A protein surface that mixes oily side chains with charged ones poses a double problem: a binder has to shield the hydrocarbon from water without burying charges that have no partner. The site considered here, on a bacterial GIY-YIG domain-containing protein, presented such a mixture across helices, strands and loops. The binder was a nanobody, and both chains are numbered sequentially, without an antibody numbering scheme.

Target sequence: MARWFCYLLECADGSLYTGITPALERRVRRHNDGSASKYTRARRPVRLVWAEPWPDRASASRREWHVKRLPRVAKRTLALRGAETR

Starting nanobody: QVKLEESGGGLVQAGGSLRLSCAASERRSSDDNWAWFRQAPGAEREFVAVIKWKDGSTYYADSVKGRFTISRDNAKVTVYLQMNNLKREDTAVYFCAVNQFRRIITNSQLYVYWGQGTQVTVSS

The predicted pose of the binder on its target:
Amino acid sequence: MARWFCYLLECADGSLYTGITPALERRVRRHNDGSASKYTRARRPVRLVWAEPWPDRASASRREWHVKRLPRVAKRTLALRGAETR
Amino acid sequence: QVKLEESGGGLVQAGGSLRLSCAASERRSSDDNWAWFRQAPGAEREFVAVIKWKDGSTYYADSVKGRFTISRDNAKVTVYLQMNNLKREDTAVYFCAVNQFRRIITNSQLYVYWGQGTQVTVSS
Repeated sequence: MARWFCYLLECADGSLYTGITPALERRVRRHNDGSASKYTRARRPVRLVWAEPWPDRASASRREWHVKRLPRVAKRTLALRGAETR
Repeated sequence: QVKLEESGGGLVQAGGSLRLSCAASERRSSDDNWAWFRQAPGAEREFVAVIKWKDGSTYYADSVKGRFTISRDNAKVTVYLQMNNLKREDTAVYFCAVNQFRRIITNSQLYVYWGQGTQVTVSS
């Protein structure tokens, strides 16, 4: 099964934050606690709106790089699709 | 932040029934997958059942299909798990969880909001 995820958070101001993690629950909690990043700390609360599984950190990082560079409309399209099914 | 509180666990004899409740502090319109998972000692969390809040569709693990029913009460922001014909193998801590994805999700790693769990013990 997947060891890593590339994910999008929707921040309180409507902006989208891209990241990777092996543990989505812990990472989202840390964002909302203000201990994950300066960007999301200032824009709490955040919610998980998209996640995509990857076999390792390297592949998730490559996906993260690509997703960060997507236009806002394209990121919103990912969020509408949601996570991969089972 | 939504807070989830499970209740209704306890000790029951095999063949008996229990109803678990999961109450939420608030309902957010994006919270659409409401699921039950369970974990026996030394095991990984196992998917049990999920209900989609918006359309009411449900999905069950094969091991509980026909015996367990998941349902919701919109007015109370509460999800229930009716467990009938309980077996010793159903003994576990049962957790309620929520995520905001559009599709039915059975993978526990994609659930972000979790309750503290309620113990169900099936004897003899």

All structures and changes in binding described here were predicted, and none was measured. The starting nanobody, which served as the first lead, could not be placed reliably on the target. Every substitution fell in its third complementarity-determining loop, CDR3.

The first round introduced Arg103Gly/Leu110Gln, and the predicted effect was negative. Both substitutions removed hydrocarbon, and one removed a charge, but neither version had a dependable binding position, so contacts could not explain the decline. The starting design was kept.

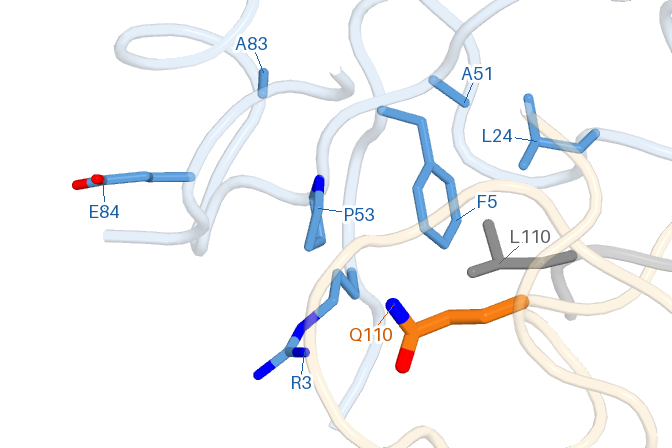
Leu110Gln near target Phe5, Ala51, Pro53 and Ala83, with the old side chain gray, the new one orange and target residues blue. Dashes in these pictures mark polar contacts in a single prediction; only those that persist from model to model count as bonds in the text.

With Gln109Gly/Leu110Phe, the modelled interface improved. A defined binding position emerged, in which Phe110 rested against target Phe5, Ala51, Pro53 and Ala83, while Gly109 grazed Phe5 and Leu24. A broad, nonpolar ring plausibly suited this hydrophobic patch, although the paired change could not separate its contribution from that of glycine. This design became the current lead.

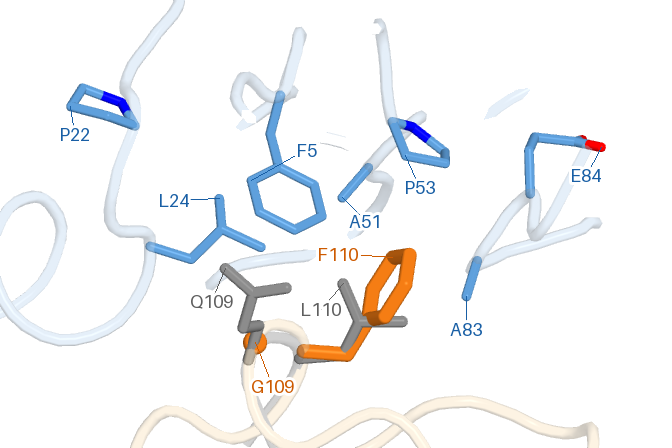
Gln109Gly/Leu110Phe with target Phe5, Leu24, Ala51, Pro53 and Ala83.

Arg102Gly/Phe110Val underperformed badly in silico. In the current lead, Arg102 donated a hydrogen bond to the backbone of target Leu80, and Phe110 covered the hydrophobic patch. With both side chains cut back, the nanobody no longer settled convincingly, and either loss could have been responsible.

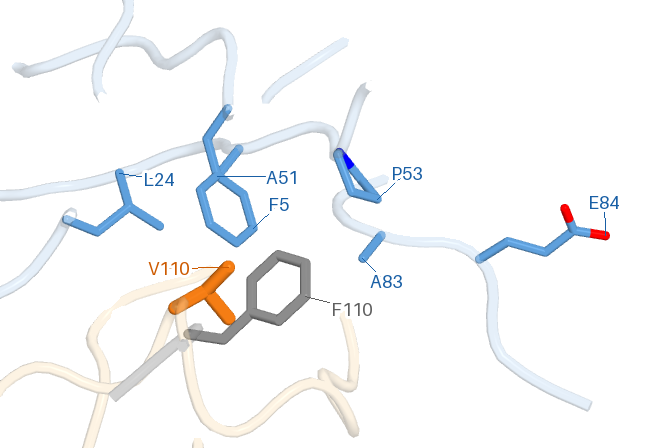
Phe110Val beside target Phe5, Ala51, Pro53 and Ala83.

Next came Phe110Arg, which was predicted to be severely damaging. This single substitution replaced the ring on target Phe5, Ala51, Pro53 and Ala83 with a flexible, charged chain, and the binding position became uncertain. The patch probably offered little compensation for stripping water from arginine.

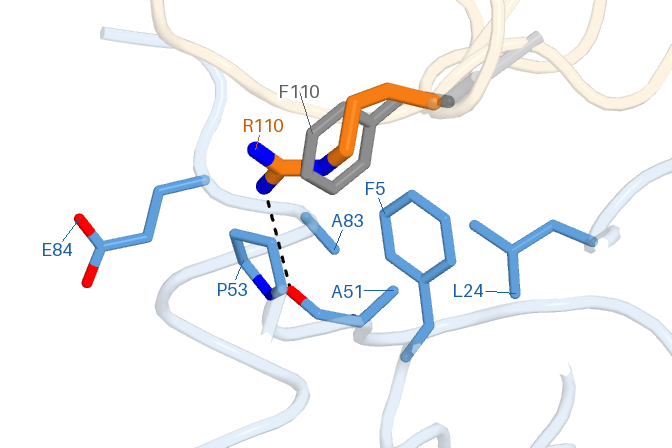
Phe110Arg among target Phe5, Leu24, Ala51 and Pro53.

Asn107Asp made predicted binding much stronger. Asparagine had found no lasting partner, whereas aspartate, almost identical in shape but negatively charged, formed a salt bridge with Arg3 in a target loop. That pairing was the likeliest source of the gain. Elsewhere, binder Phe101 gained contact with target Val49, and binder Gln100 lost its backbone hydrogen bond and packing with target Leu48. Asp107 joined the current lead.

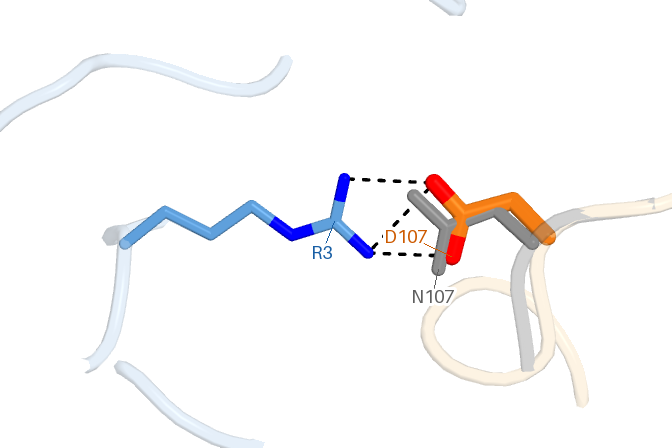
Asn107Asp and target Arg3.

The following round tested Phe101Leu, which was predicted to be advantageous. Phenylalanine had touched target Leu48, Val49, Trp50, Gly82 and Ala83; leucine kept only Leu48, Val49 and Gly82. Meanwhile binder Arg102, Arg103 and Val112 gained packing against target Leu80, Ala83 and Leu24, respectively, while binder Ile105 drew back from Ala83 and Val112 left Leu48. The smaller side chain may have let the whole loop seat better, and it was carried forward.

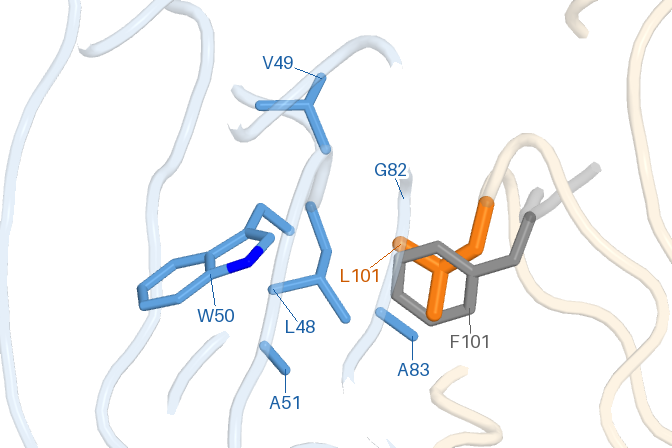
Phe101Leu with target Leu48, Val49, Trp50, Gly82 and Ala83.

After Arg102Lys/Phe110Gln, the modelled interface deteriorated sharply. Arg102 had lain against target Leu80, and Phe110 against its patch, which by then included Thr85. The variant had no trustworthy placement. Lysine preserved the charge, making the polar replacement of the ring the more obvious suspect, but neither substitution was isolated.

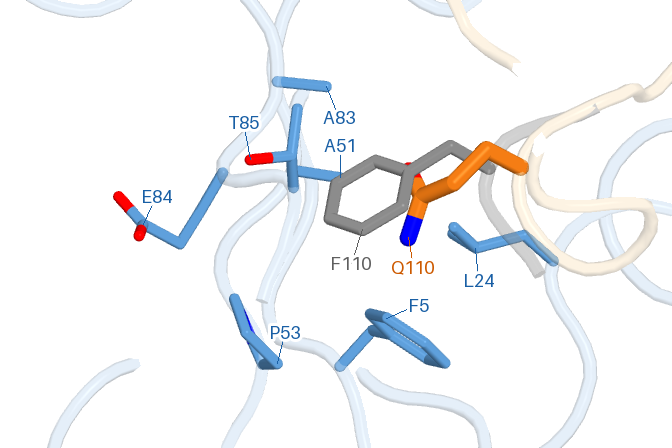
Phe110Gln near target Phe5, Ala51, Pro53, Ala83 and Thr85.

Tyr113Val was predicted to be tolerated, with no clear change. Tyrosine had only brushed target Val28, Asn32 and Val46, and valine made no persistent contact. This peripheral ring apparently contributed little, and the current lead stayed as it was.

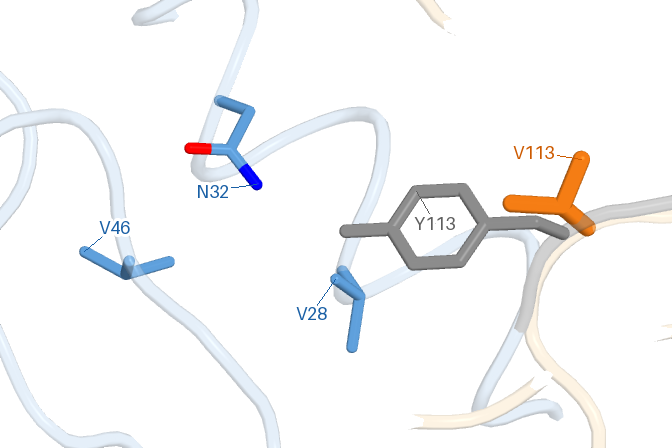
Tyr113Val alongside target Val28, Asn32 and Val46.

For Leu101Met/Gly109Ser, the predicted effect was strongly negative. Methionine kept target Leu48 but exchanged Val49 and Gly82 for Ala51 and Ala83. Where glycine had made only glancing contacts, serine hydrogen-bonded to target Arg3 and pressed against Phe5. Binder Arg103, however, lost its packing on target Ala83. Either substitution might have shifted the loop, and an added hydrogen bond did not guarantee a better design.

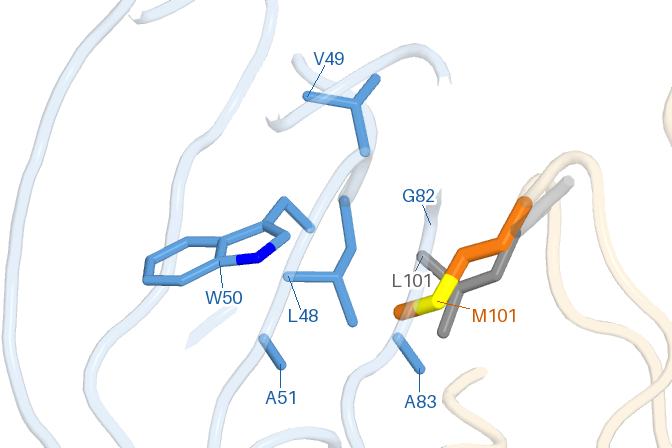
Leu101Met with target Leu48, Val49, Ala51, Gly82 and Ala83.

Phe110Val, this time alone, left predicted binding much weaker. Valine touched target Phe5 and Leu24 but no longer reached Ala51, Pro53, Ala83 or Thr85. Binder Arg103 lost both its hydrogen bond and its packing with target Ala83; new contacts from Arg103 to target Arg81 and from binder Ile105 to Ala83 did not compensate. Being hydrophobic seemed insufficient at position 110 without the size to span the patch.

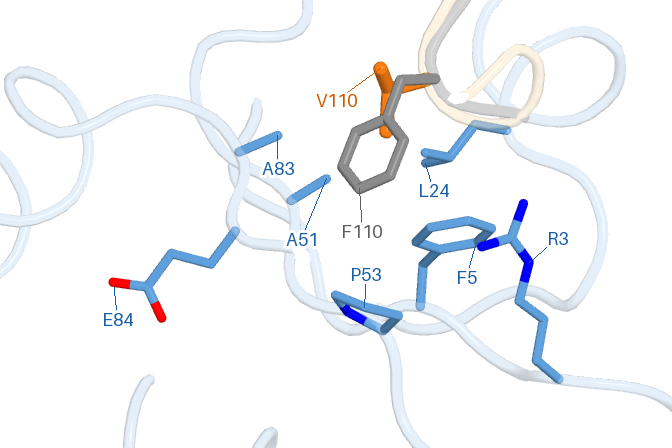
Phe110Val beside target Phe5, Leu24, Ala51, Pro53 and Ala83.

Leu101Gln underperformed the current lead by a wide margin in silico. Glutamine gave up leucine's contacts with target Leu48, Val49 and Gly82, instead meeting Trp50 and hydrogen-bonding to the Ala83 backbone. Binder Arg103 again lost its packing on Ala83. The amide probably made a poor trade, gaining a polar interaction at the cost of well-fitted nonpolar contact.

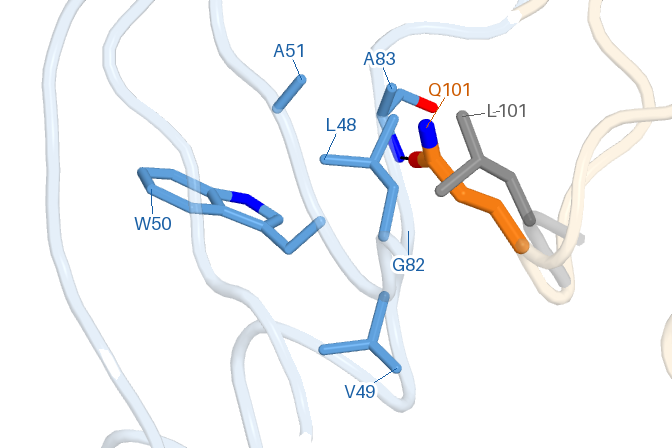
Leu101Gln among target Leu48, Val49, Trp50, Gly82 and Ala83.

With Val112Ile, the predicted effect was essentially neutral. Valine had nestled against Leu24, Glu25 and Val28 on a target helix; isoleucine retained Leu24 and Val28 and traded Glu25 for Leu48. There appeared to be room for an extra carbon but no reward for it, and valine was retained.

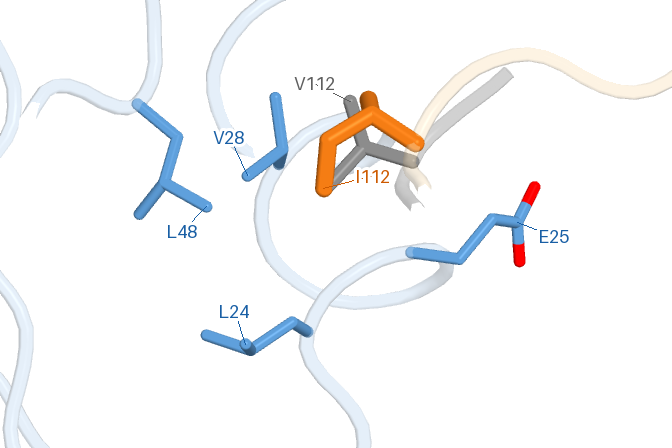
Val112Ile with target Leu24, Glu25, Val28 and Leu48.

Ile105Val/Gly109Leu was predicted to be highly damaging. Position 105 changed little, keeping a faint contact with target Ala83 and losing another with Thr85. Leu109 leaned on target Phe5, which glycine had merely skimmed, and binder Arg103 once more lost its packing on Ala83. Added bulk or reduced backbone freedom at 109 could have displaced the loop, though an effect of Val105 could not be excluded.

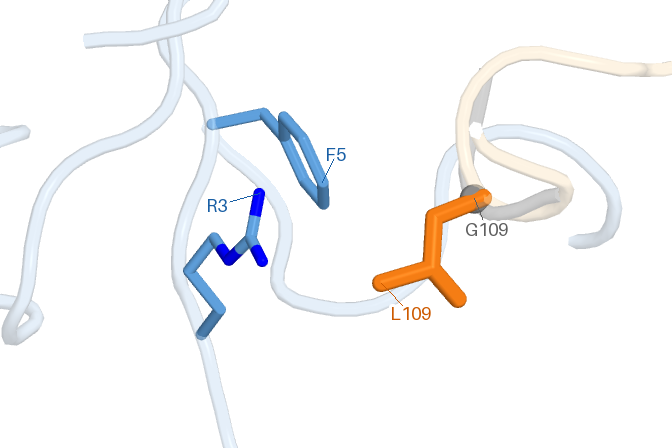
Gly109Leu near target Arg3 and Phe5.

Asp107Leu weakened predicted binding. The salt bridge to target Arg3 disappeared, and leucine lay against target Thr85 instead. Since neither neutral asparagine nor leucine had matched aspartate, the negative charge was probably what this position needed.

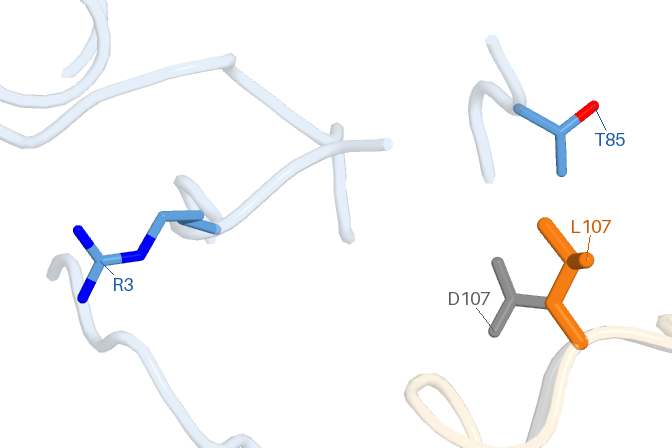
Asp107Leu with target Arg3 and Thr85.

Phe110Tyr performed about as well as the current lead in silico. Tyrosine preserved contact with target Phe5, Ala51 and Ala83, though not with Pro53 or Thr85. The shared aromatic ring seemed to be what mattered, and with no evident benefit from the hydroxyl, phenylalanine stayed.

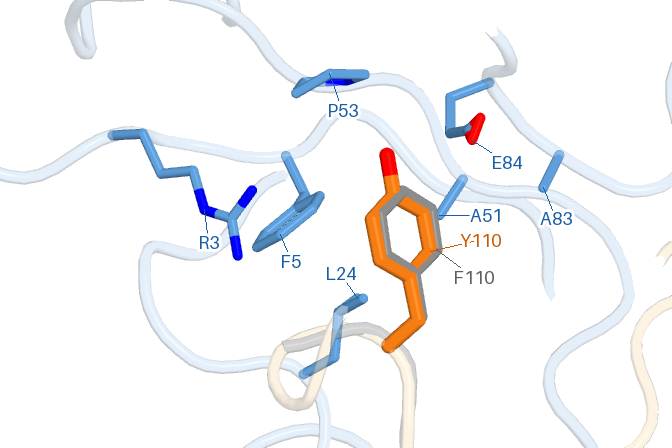
Phe110Tyr among target Phe5, Ala51, Pro53 and Ala83.

When Val112Arg was introduced, the modelled interface deteriorated greatly. Valine's fit against target Leu24, Glu25 and Val28 gave way to a complex that could not be positioned reliably. Despite the nearby glutamate, a long, charged side chain probably did not suit a space that had accepted valine and isoleucine.

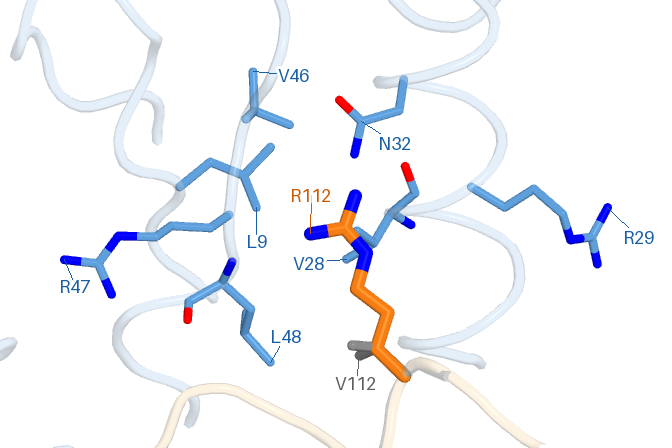
Val112Arg, laid onto the earlier design's pose, near target Val28, Arg29, Val46, Arg47 and Leu48.

The best design overall carried Phe101Leu/Asn107Asp/Gln109Gly/Leu110Phe. It far outperformed the starting nanobody in silico, and its interface was predicted with confidence.

Final nanobody: QVKLEESGGGLVQAGGSLRLSCAASERRSSDDNWAWFRQAPGAEREFVAVIKWKDGSTYYADSVKGRFTISRDNAKVTVYLQMNNLKREDTAVYFCAVNQLRRIITDSGFYVYWGQGTQVTVSS

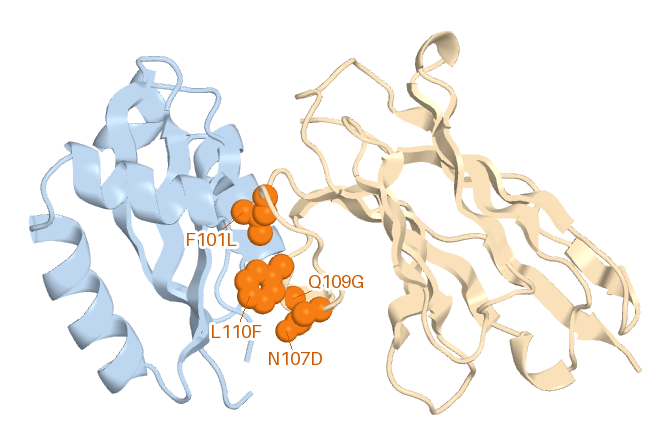
The whole final complex, with the target pale blue, the binder pale orange and side chains that differ from the start shown as orange spheres.

Taken together, the predictions favored hydrophobic side chains of well-matched size, supported by a complementary charge. Binder position 110 called for an aromatic ring, phenylalanine or tyrosine, on the target patch around Phe5, Ala51 and Ala83. Position 101 did best with leucine against target Leu48, Val49 and Gly82, and position 112 with valine or isoleucine against target Leu24 and Val28. Position 107 favored aspartate opposite target Arg3. Glycine appeared preferable at 109, although it was never varied alone, while the ring at 113 was dispensable.

Around this core, binder Gln100 met target Arg47, Arg102 met Leu80, Arg103 held Ala83 through packing and a backbone hydrogen bond, and framework Trp114 met Glu25, though their individual importance was not established. The predictions argued against arginine at 110 or 112, a small side chain at 110, a polar amide at 101 and loss of the charge at 107. They also suggested caution with changes that pulled binder Arg103 off target Ala83, even when those changes made new contacts of their own.